Edits to a minibinder against a DUF952 domain-containing protein

The target is a DUF952 domain-containing protein from a Parvularculaceae bacterium: MTAIYKILSLADWRGALESGLVPPADIDRRDGFIHLSAEDQVLETARLHFAGREDLVAAEFCAEDFGDHLKWEASRGGALFPHLFAELRADKATLARRLVAADGGFEFGGDVE

The starting design was a 63-residue minibinder: SYFAYLIAELRRLVEAGDEEGAARLMEQIAEDLERSGISAMEFFRTNEQASELRRQVFRKDSW

The two are predicted to dock like this:
């Protein structure tokens, strides 16, 4: 199982649990795929692109659940990031954790749900 | 086809370094796909040239 993560607000995560779908963020709609992160990419992505947020969650998914709709594509720094070319069902999440401000960036916090 | 024409124009803008023009055209392509009932996610999943150009347009501030 390869863990991949969606960074989103707690409000959006709770809404996704009710509706069944993680809503695309503005950047996902702009780019045409859902932006995800590998485990070792989550905290840097949060630091660079979500600075100052106090309402963030990292929802964990299994990359193997998505078949060829998941592509690992070169992005920030030439690293491969997981991009999902399909809707992201909330019930595919294996867990969700808070992202908590720490030392100018983020660290993983407690479980959500 | 219409979308083949738009992708060719996108390549021209990217090669010319017209970042703002390329970004605006990418938004138009996404909107026109939606109006035509074509999933943008499926279009970019199956059209490698289009997908590569999109990555060039947005690569600096994305993940």
């Amino acid at each position: 199982m390869t863990a991949i993560y969606k960074i989103l607000s707690l409000a959006d995560w709770r809404g996704a649990l009710e509706s069944g779908l993680v809503p695309p963020a503005d950047i996902d709609r702009r780019d045409g795929f859902i932006h995800l992160s590998a485990e070792d990419q989550v905290l840097e992505t949060a630091r660079l692109h979500f600075a100052g947020r106090e309402d963030l969650v990292a929802a964990e998914f299994c990359a193997e659940d998505f078949g060829d709709h998941l592509k690992w594509e070169a992005s920030r720094g030439g690293a491969l990031f997981p991009h999902l070319f399909a809707e992201l069902r909330a019930d595919k999440a294996t867990l969700a954790r808070r992202l908590v401000a720490a030392d100018g960036g983020f660290e993983f916090g407690g479980d959500v749900e | 086809s219409y979308f083949a024409y738009l992708i060719a124009e996108l390549r021209r803008l990217v090669e010319a370094g017209d970042e703002e023009g390329a970004a605006r055209l990418m938004e138009q392509i996404a909107e026109d796909l939606e109006r035509s009932g074509i999933s943008a996610m499926e279009f970019f999943r199956t059209n490698e040239q289009a997908s590569e150009l999109r990555r060039q347009v947005f690569r600096k501030d994305s993940w």

The site on the target includes a helical stretch bearing I27, R29, R30 and D31, followed by G32 and F33 in a loop and I34 and H35 in a strand. It also takes in helical T45 and H49, strand residues K71, E73, S75, R76, F81 and H83, and loop residues such as F50, G77, F85, A86 and E87. All structures and binding effects here are computed estimates, and only experiments could confirm them. The starting design could not be placed on the target with confidence.

Variant 1. M41R, in the binder's third helix, and F58V, in its C-terminal loop, together left predicted affinity about the same. R41 lay against target G32 and V58 against target A74, but these contacts brought no clear advantage, and the starting design was retained.

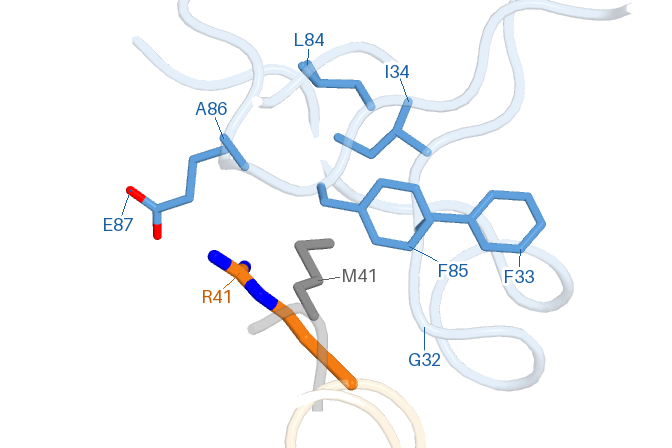
M41R near target G32, F33, F85 and A86, with the old side chain in gray, the new one in orange and target residues in blue. Only one of the repeated predictions is pictured each time, with dashes for its possible hydrogen bonds; the discussion ignores those that don't recur across predictions.

Variant 2. F58V alone was predicted to be tolerated, with no real gain or loss, and was not kept. The binder had no dependable placement with either the aromatic ring or the smaller valine, so there were no contacts to compare.

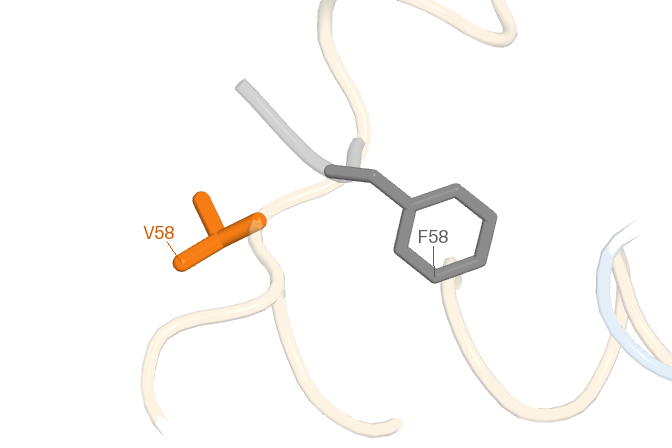
F58V, with the old binder laid onto the new pose and no target residue near enough to draw.

Variant 3. W63M, at the binder's last residue, was predicted to weaken binding and was dropped. It exchanged a broad, rigid ring system for a thin, flexible chain. Lost nonpolar surface may have mattered, but neither design docked reliably enough to show this.

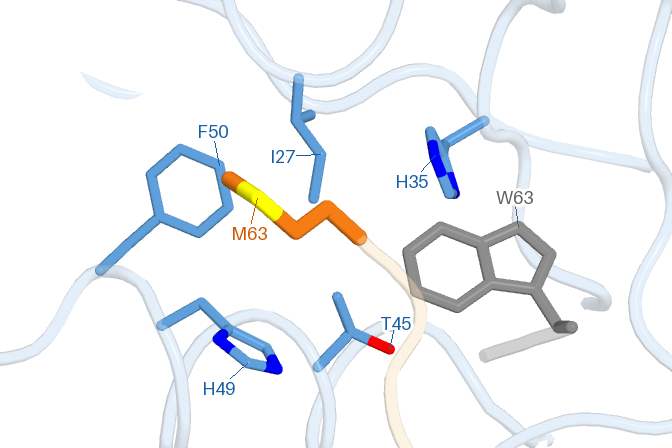
W63M near target I27, H35, T45, H49 and F50, with the old binder laid onto the new pose.

Variant 4. W63Y came out behind the starting design in the prediction. The binding mode remained uncertain. Since both tyrosine and methionine fell short, the position may favor the size and shape of tryptophan over aromatic or hydrophobic character alone. W63 stayed.

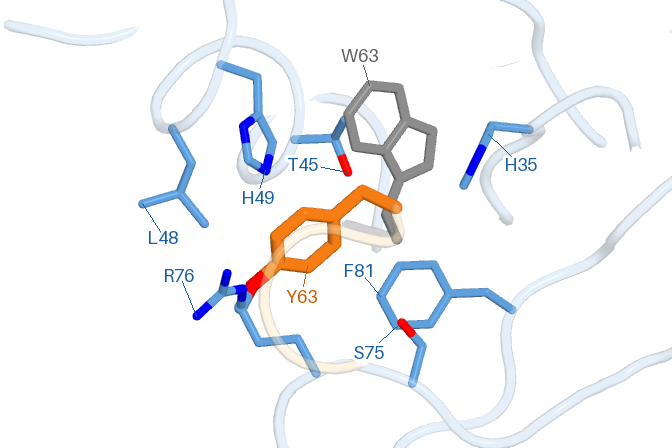
W63Y among target H35, T45, H49, R76 and F81.

Variant 5. With D61K, predicted affinity was lower. The edit replaced a short acidic side chain in the binder's terminal loop with a long basic one. No trustworthy pose was available to explain the loss, and the aspartate was retained.

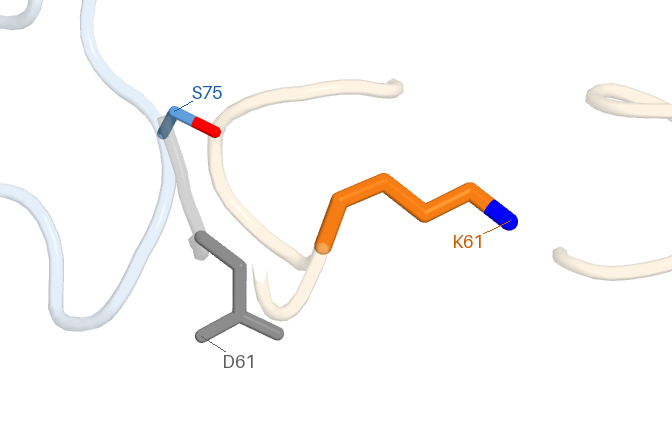
D61K near target S75, with the old binder laid onto the new pose.

Variant 6. The pair D61S and W63T was expected to hurt binding and was set aside. It removed a charge and a large ring from the same loop, and the placement was again unresolved. The result agreed with earlier losses at both positions but could not be assigned to either.

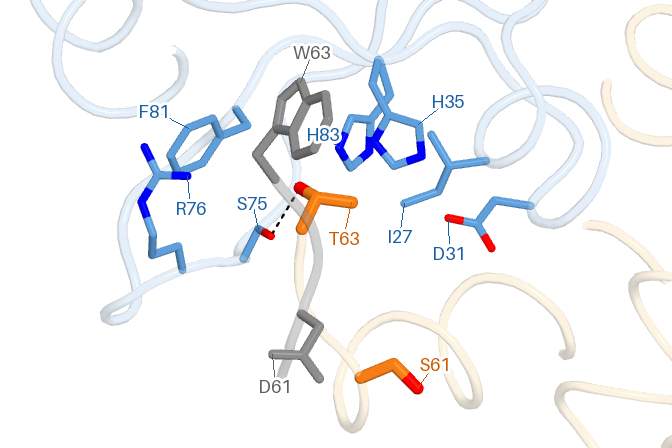
W63T and D61S with target I27, D31, H35, S75, F81 and H83.

Variant 7. F58Y with D61H was predicted to be damaging. One edit added a hydroxyl to a ring, and the other replaced a carboxylate with an imidazole. There were no reliable contacts to interpret, and the starting sequence remained the best design so far.

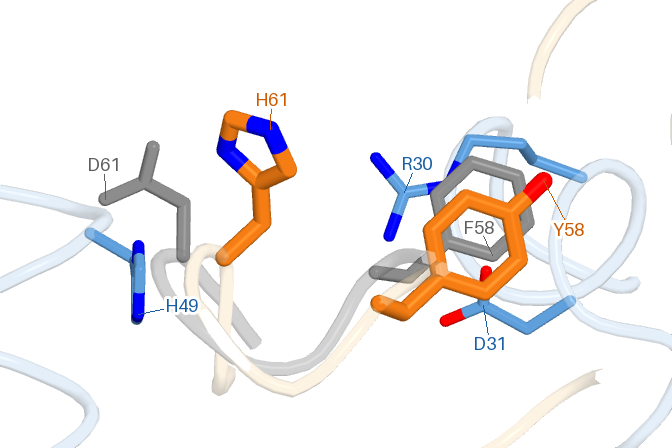
F58Y and D61H with target R30, D31 and H49.

Variant 8. F44Y and R55D, both in the binder's third helix, raised predicted affinity greatly. The binder now took up a defined position, with Y44 against target D31, while D55 made no lasting contact. Tyrosine keeps an aromatic face and adds a polar tip, which may suit a surface that mixes rings and charges. The charge reversal at 55 could also have acted indirectly, and neither edit was tested alone. Both were carried forward.

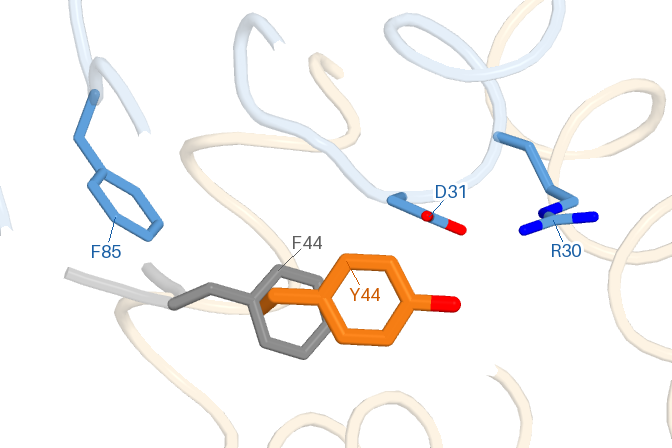
F44Y near target R30, D31 and F85.

Variant 9. Combining E27L and E34D in the binder's second helix with R54M in its third was predicted to weaken binding sharply. Binder E27 had formed a salt bridge with target R30, and E34 had grazed target R29. R54 had hydrogen-bonded to the backbone of target D31 and rested on D31 and F33. Leucine and methionine cannot make those polar bonds, which may explain why the defined pose disappeared, though the three effects were not separable. None of the edits was kept.

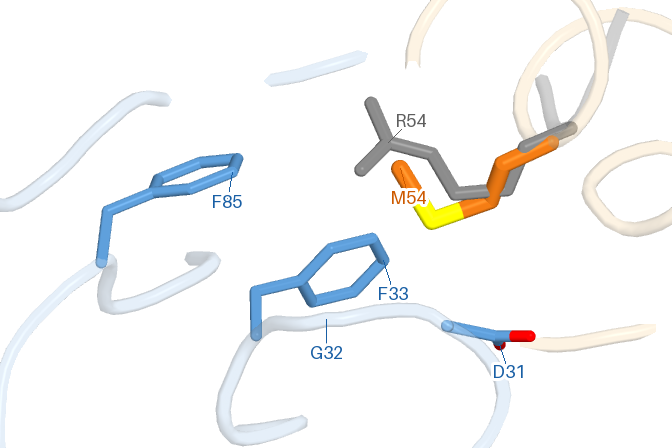
R54M near target D31, G32, F33 and F85.

Variant 10. M41N alone came out far behind in the prediction and was discarded. The methionine had packed against target G32, F85 and A86, whereas the asparagine design had no settled placement. A short polar amide probably could not cover this largely nonpolar patch. The longer arginine had reached G32 in variant 1, although in a different background.

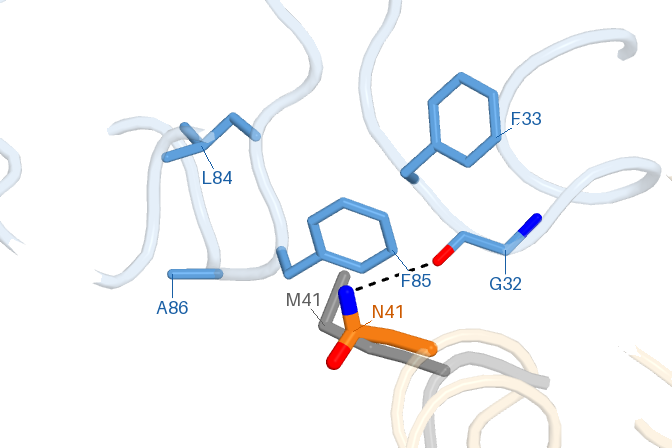
M41N beside target G32, F33, F85 and A86.

Variant 11. A30K, in the binder's second helix, was predicted to strengthen binding and gave the new best design so far. The alanine had sat against target R30, while the lysine only brushed target R29. Elsewhere, binder Y44 moved from target D31 to F85, and binder R45 gained a salt bridge with target D68 and contact with H69. Binder E27 lost its packing and salt bridge with target R30. The benefit therefore seems to have come from rearranging the interface more than from any bond made by the lysine.

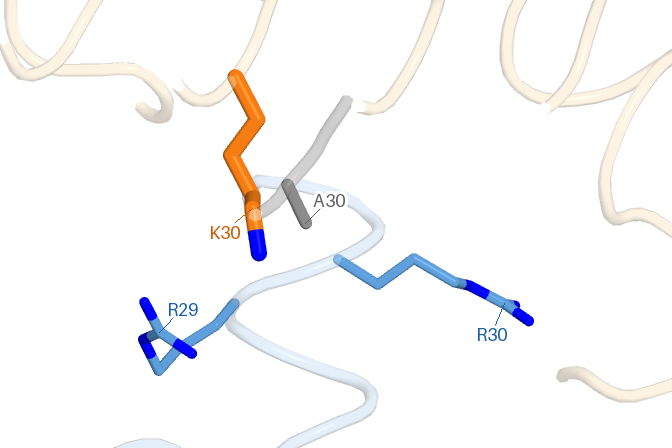
A30K next to target R29 and R30.

Variant 12. Predicted affinity fell steeply with A40L and Y44R, and both were rejected. In the binder's third helix, A40 had been in light contact with target G32, and Y44 had packed on target F85. The edited binder could no longer be placed reliably. Replacing a ring-to-ring contact with a charged side chain is a plausible cause, as is crowding from the larger leucine.

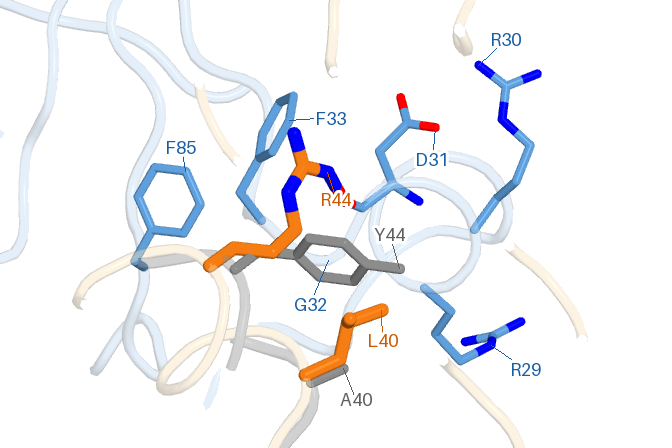
Y44R and A40L with target R30, D31, G32, F33 and F85.

Variant 13. M41D together with S62I was predicted to be severely damaging, so neither was adopted. Binder M41 had covered target G32, F33, F85 and A86, and binder S62, in the terminal loop, had hydrogen-bonded to target D31 and H35. The edits put a charge at a nonpolar contact and removed a hydroxyl from a polar one. Either could have cost the binder its pose, though variant 10 suggests that a short polar residue at 41 was enough.

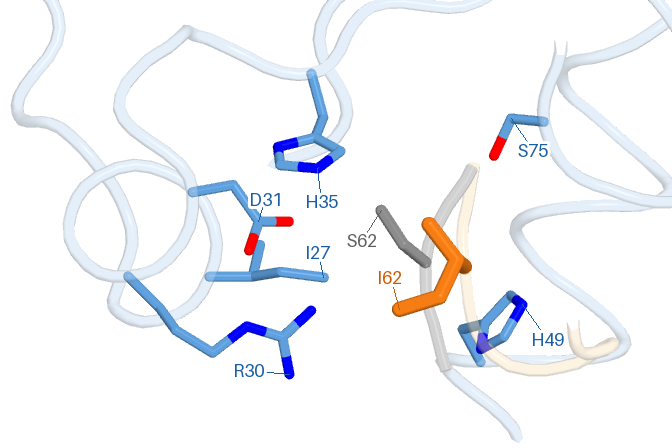
S62I near target I27, D31, H35 and S75.

Variant 14. K30R, R54S and F58Q together were expected to hurt binding badly and were dropped. Binder K30 had only skimmed target R29, but R54 had held a hydrogen bond to the backbone of target D31 and packed on D31 and F33. F58 had leaned on target R30. No clear pose survived. As in variant 9, losing R54 accompanied a large decline, but the other edits prevent singling it out.

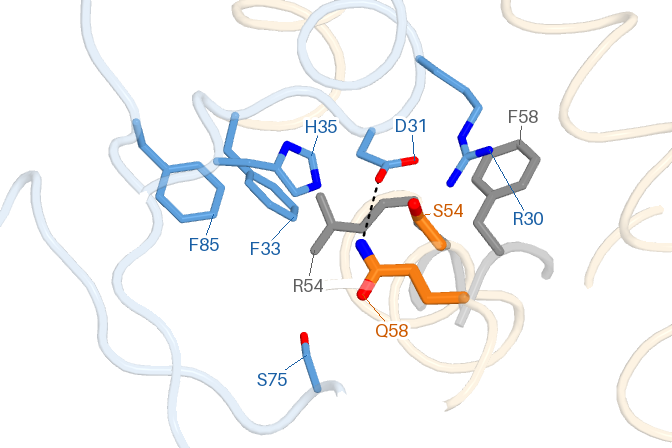
R54S and F58Q with target R30, D31, F33, H35 and F85.

Variant 15. With K30R, T46V and D55R, the binder came out ahead in the prediction, and all three were carried forward. Binder R30 packed against target R30, and the restored R55 packed on target E73 and formed a salt bridge with it. Position 46, in the third helix, had no steady contact before or after. The pose shifted: binder A40 met target E87, F43 and Y44 met G32, and M41 left G32, F85 and A86. The new charge pair is an appealing explanation but was not isolated. This result also suggests that K30R was not the main problem in variant 14, and that D55 was not essential to the gain in variant 8.

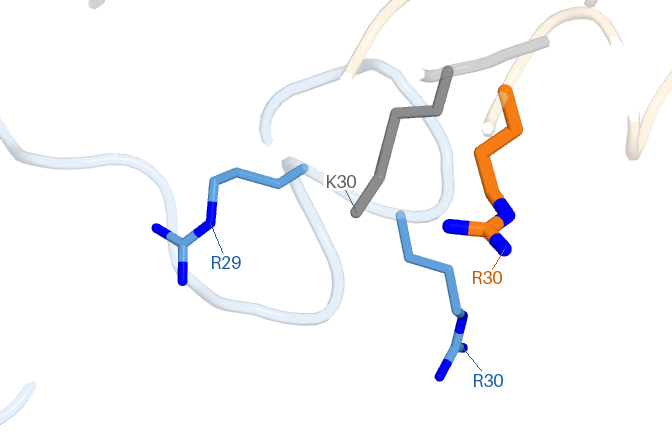
K30R beside target R29 and R30.

Variant 16. D61K, now in this background, made predicted affinity much lower and was not kept. Binder D61 had hydrogen-bonded to the backbone of target G77, whereas the lysine found no stable partner. As the pose shifted, binder K60 lost its salt bridge to target D31, R55 its packing on E73, and R30 its contact with target R30. A new hydrogen bond from binder E48 to target H69 did not compensate. The aspartate may hold the loop in place, consistent with the decline in every variant that replaced it.

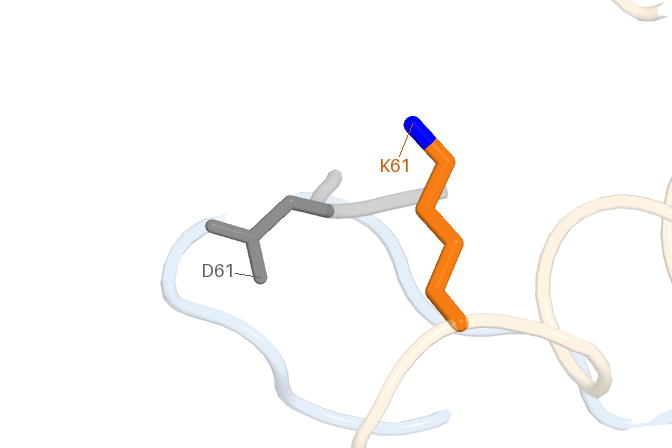
D61K, with the old binder laid onto the new pose and no target residue within drawing range.

Variant 15 was the best design overall, differing from the start by A30R, F44Y and T46V. It had a confidently modelled interface and came out far ahead of the start in the prediction.

Its sequence was: SYFAYLIAELRRLVEAGDEEGAARLMEQIREDLERSGISAMEFYRVNEQASELRRQVFRKDSW

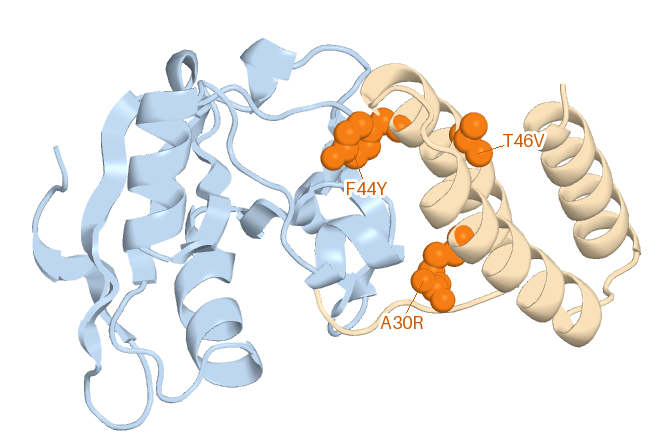
The final complex, with the target in pale blue, the binder in pale orange and side chains that differ from the start as orange spheres.

The predictions favor a binder that grips this target with its third helix and terminal loop. In the helix, they favor tyrosine at 44, spread over target G32 to I34 and F85 to E87, with A40, F43 and N47 packing nearby. Complementary polar groups accompany it: binder E48 pairs with target K71, and S51 and R55 with target E73. In the second helix, a long basic residue at 30 did better than alanine, perhaps by changing the pose.

In the loop, the predictions favor tryptophan at 63, which lies among target I27, H35, T45, H49, F50 and F81, and aspartate at 61, bonded to the backbone of target G77. Binder K60 supplies a positive charge for target D31 and a hydrogen bond to H35, while the backbones of S62 and W63 bond to target S75, R76 and H83.

The clearest edits to avoid are smaller side chains at 63 and lysine at 61. Short polar residues at 41 were strongly disfavored while M41 lay against the target, though they were not tested after the pose shifted. Replacing Y44, R54 or S62 also looks risky, but that evidence comes only from combined edits.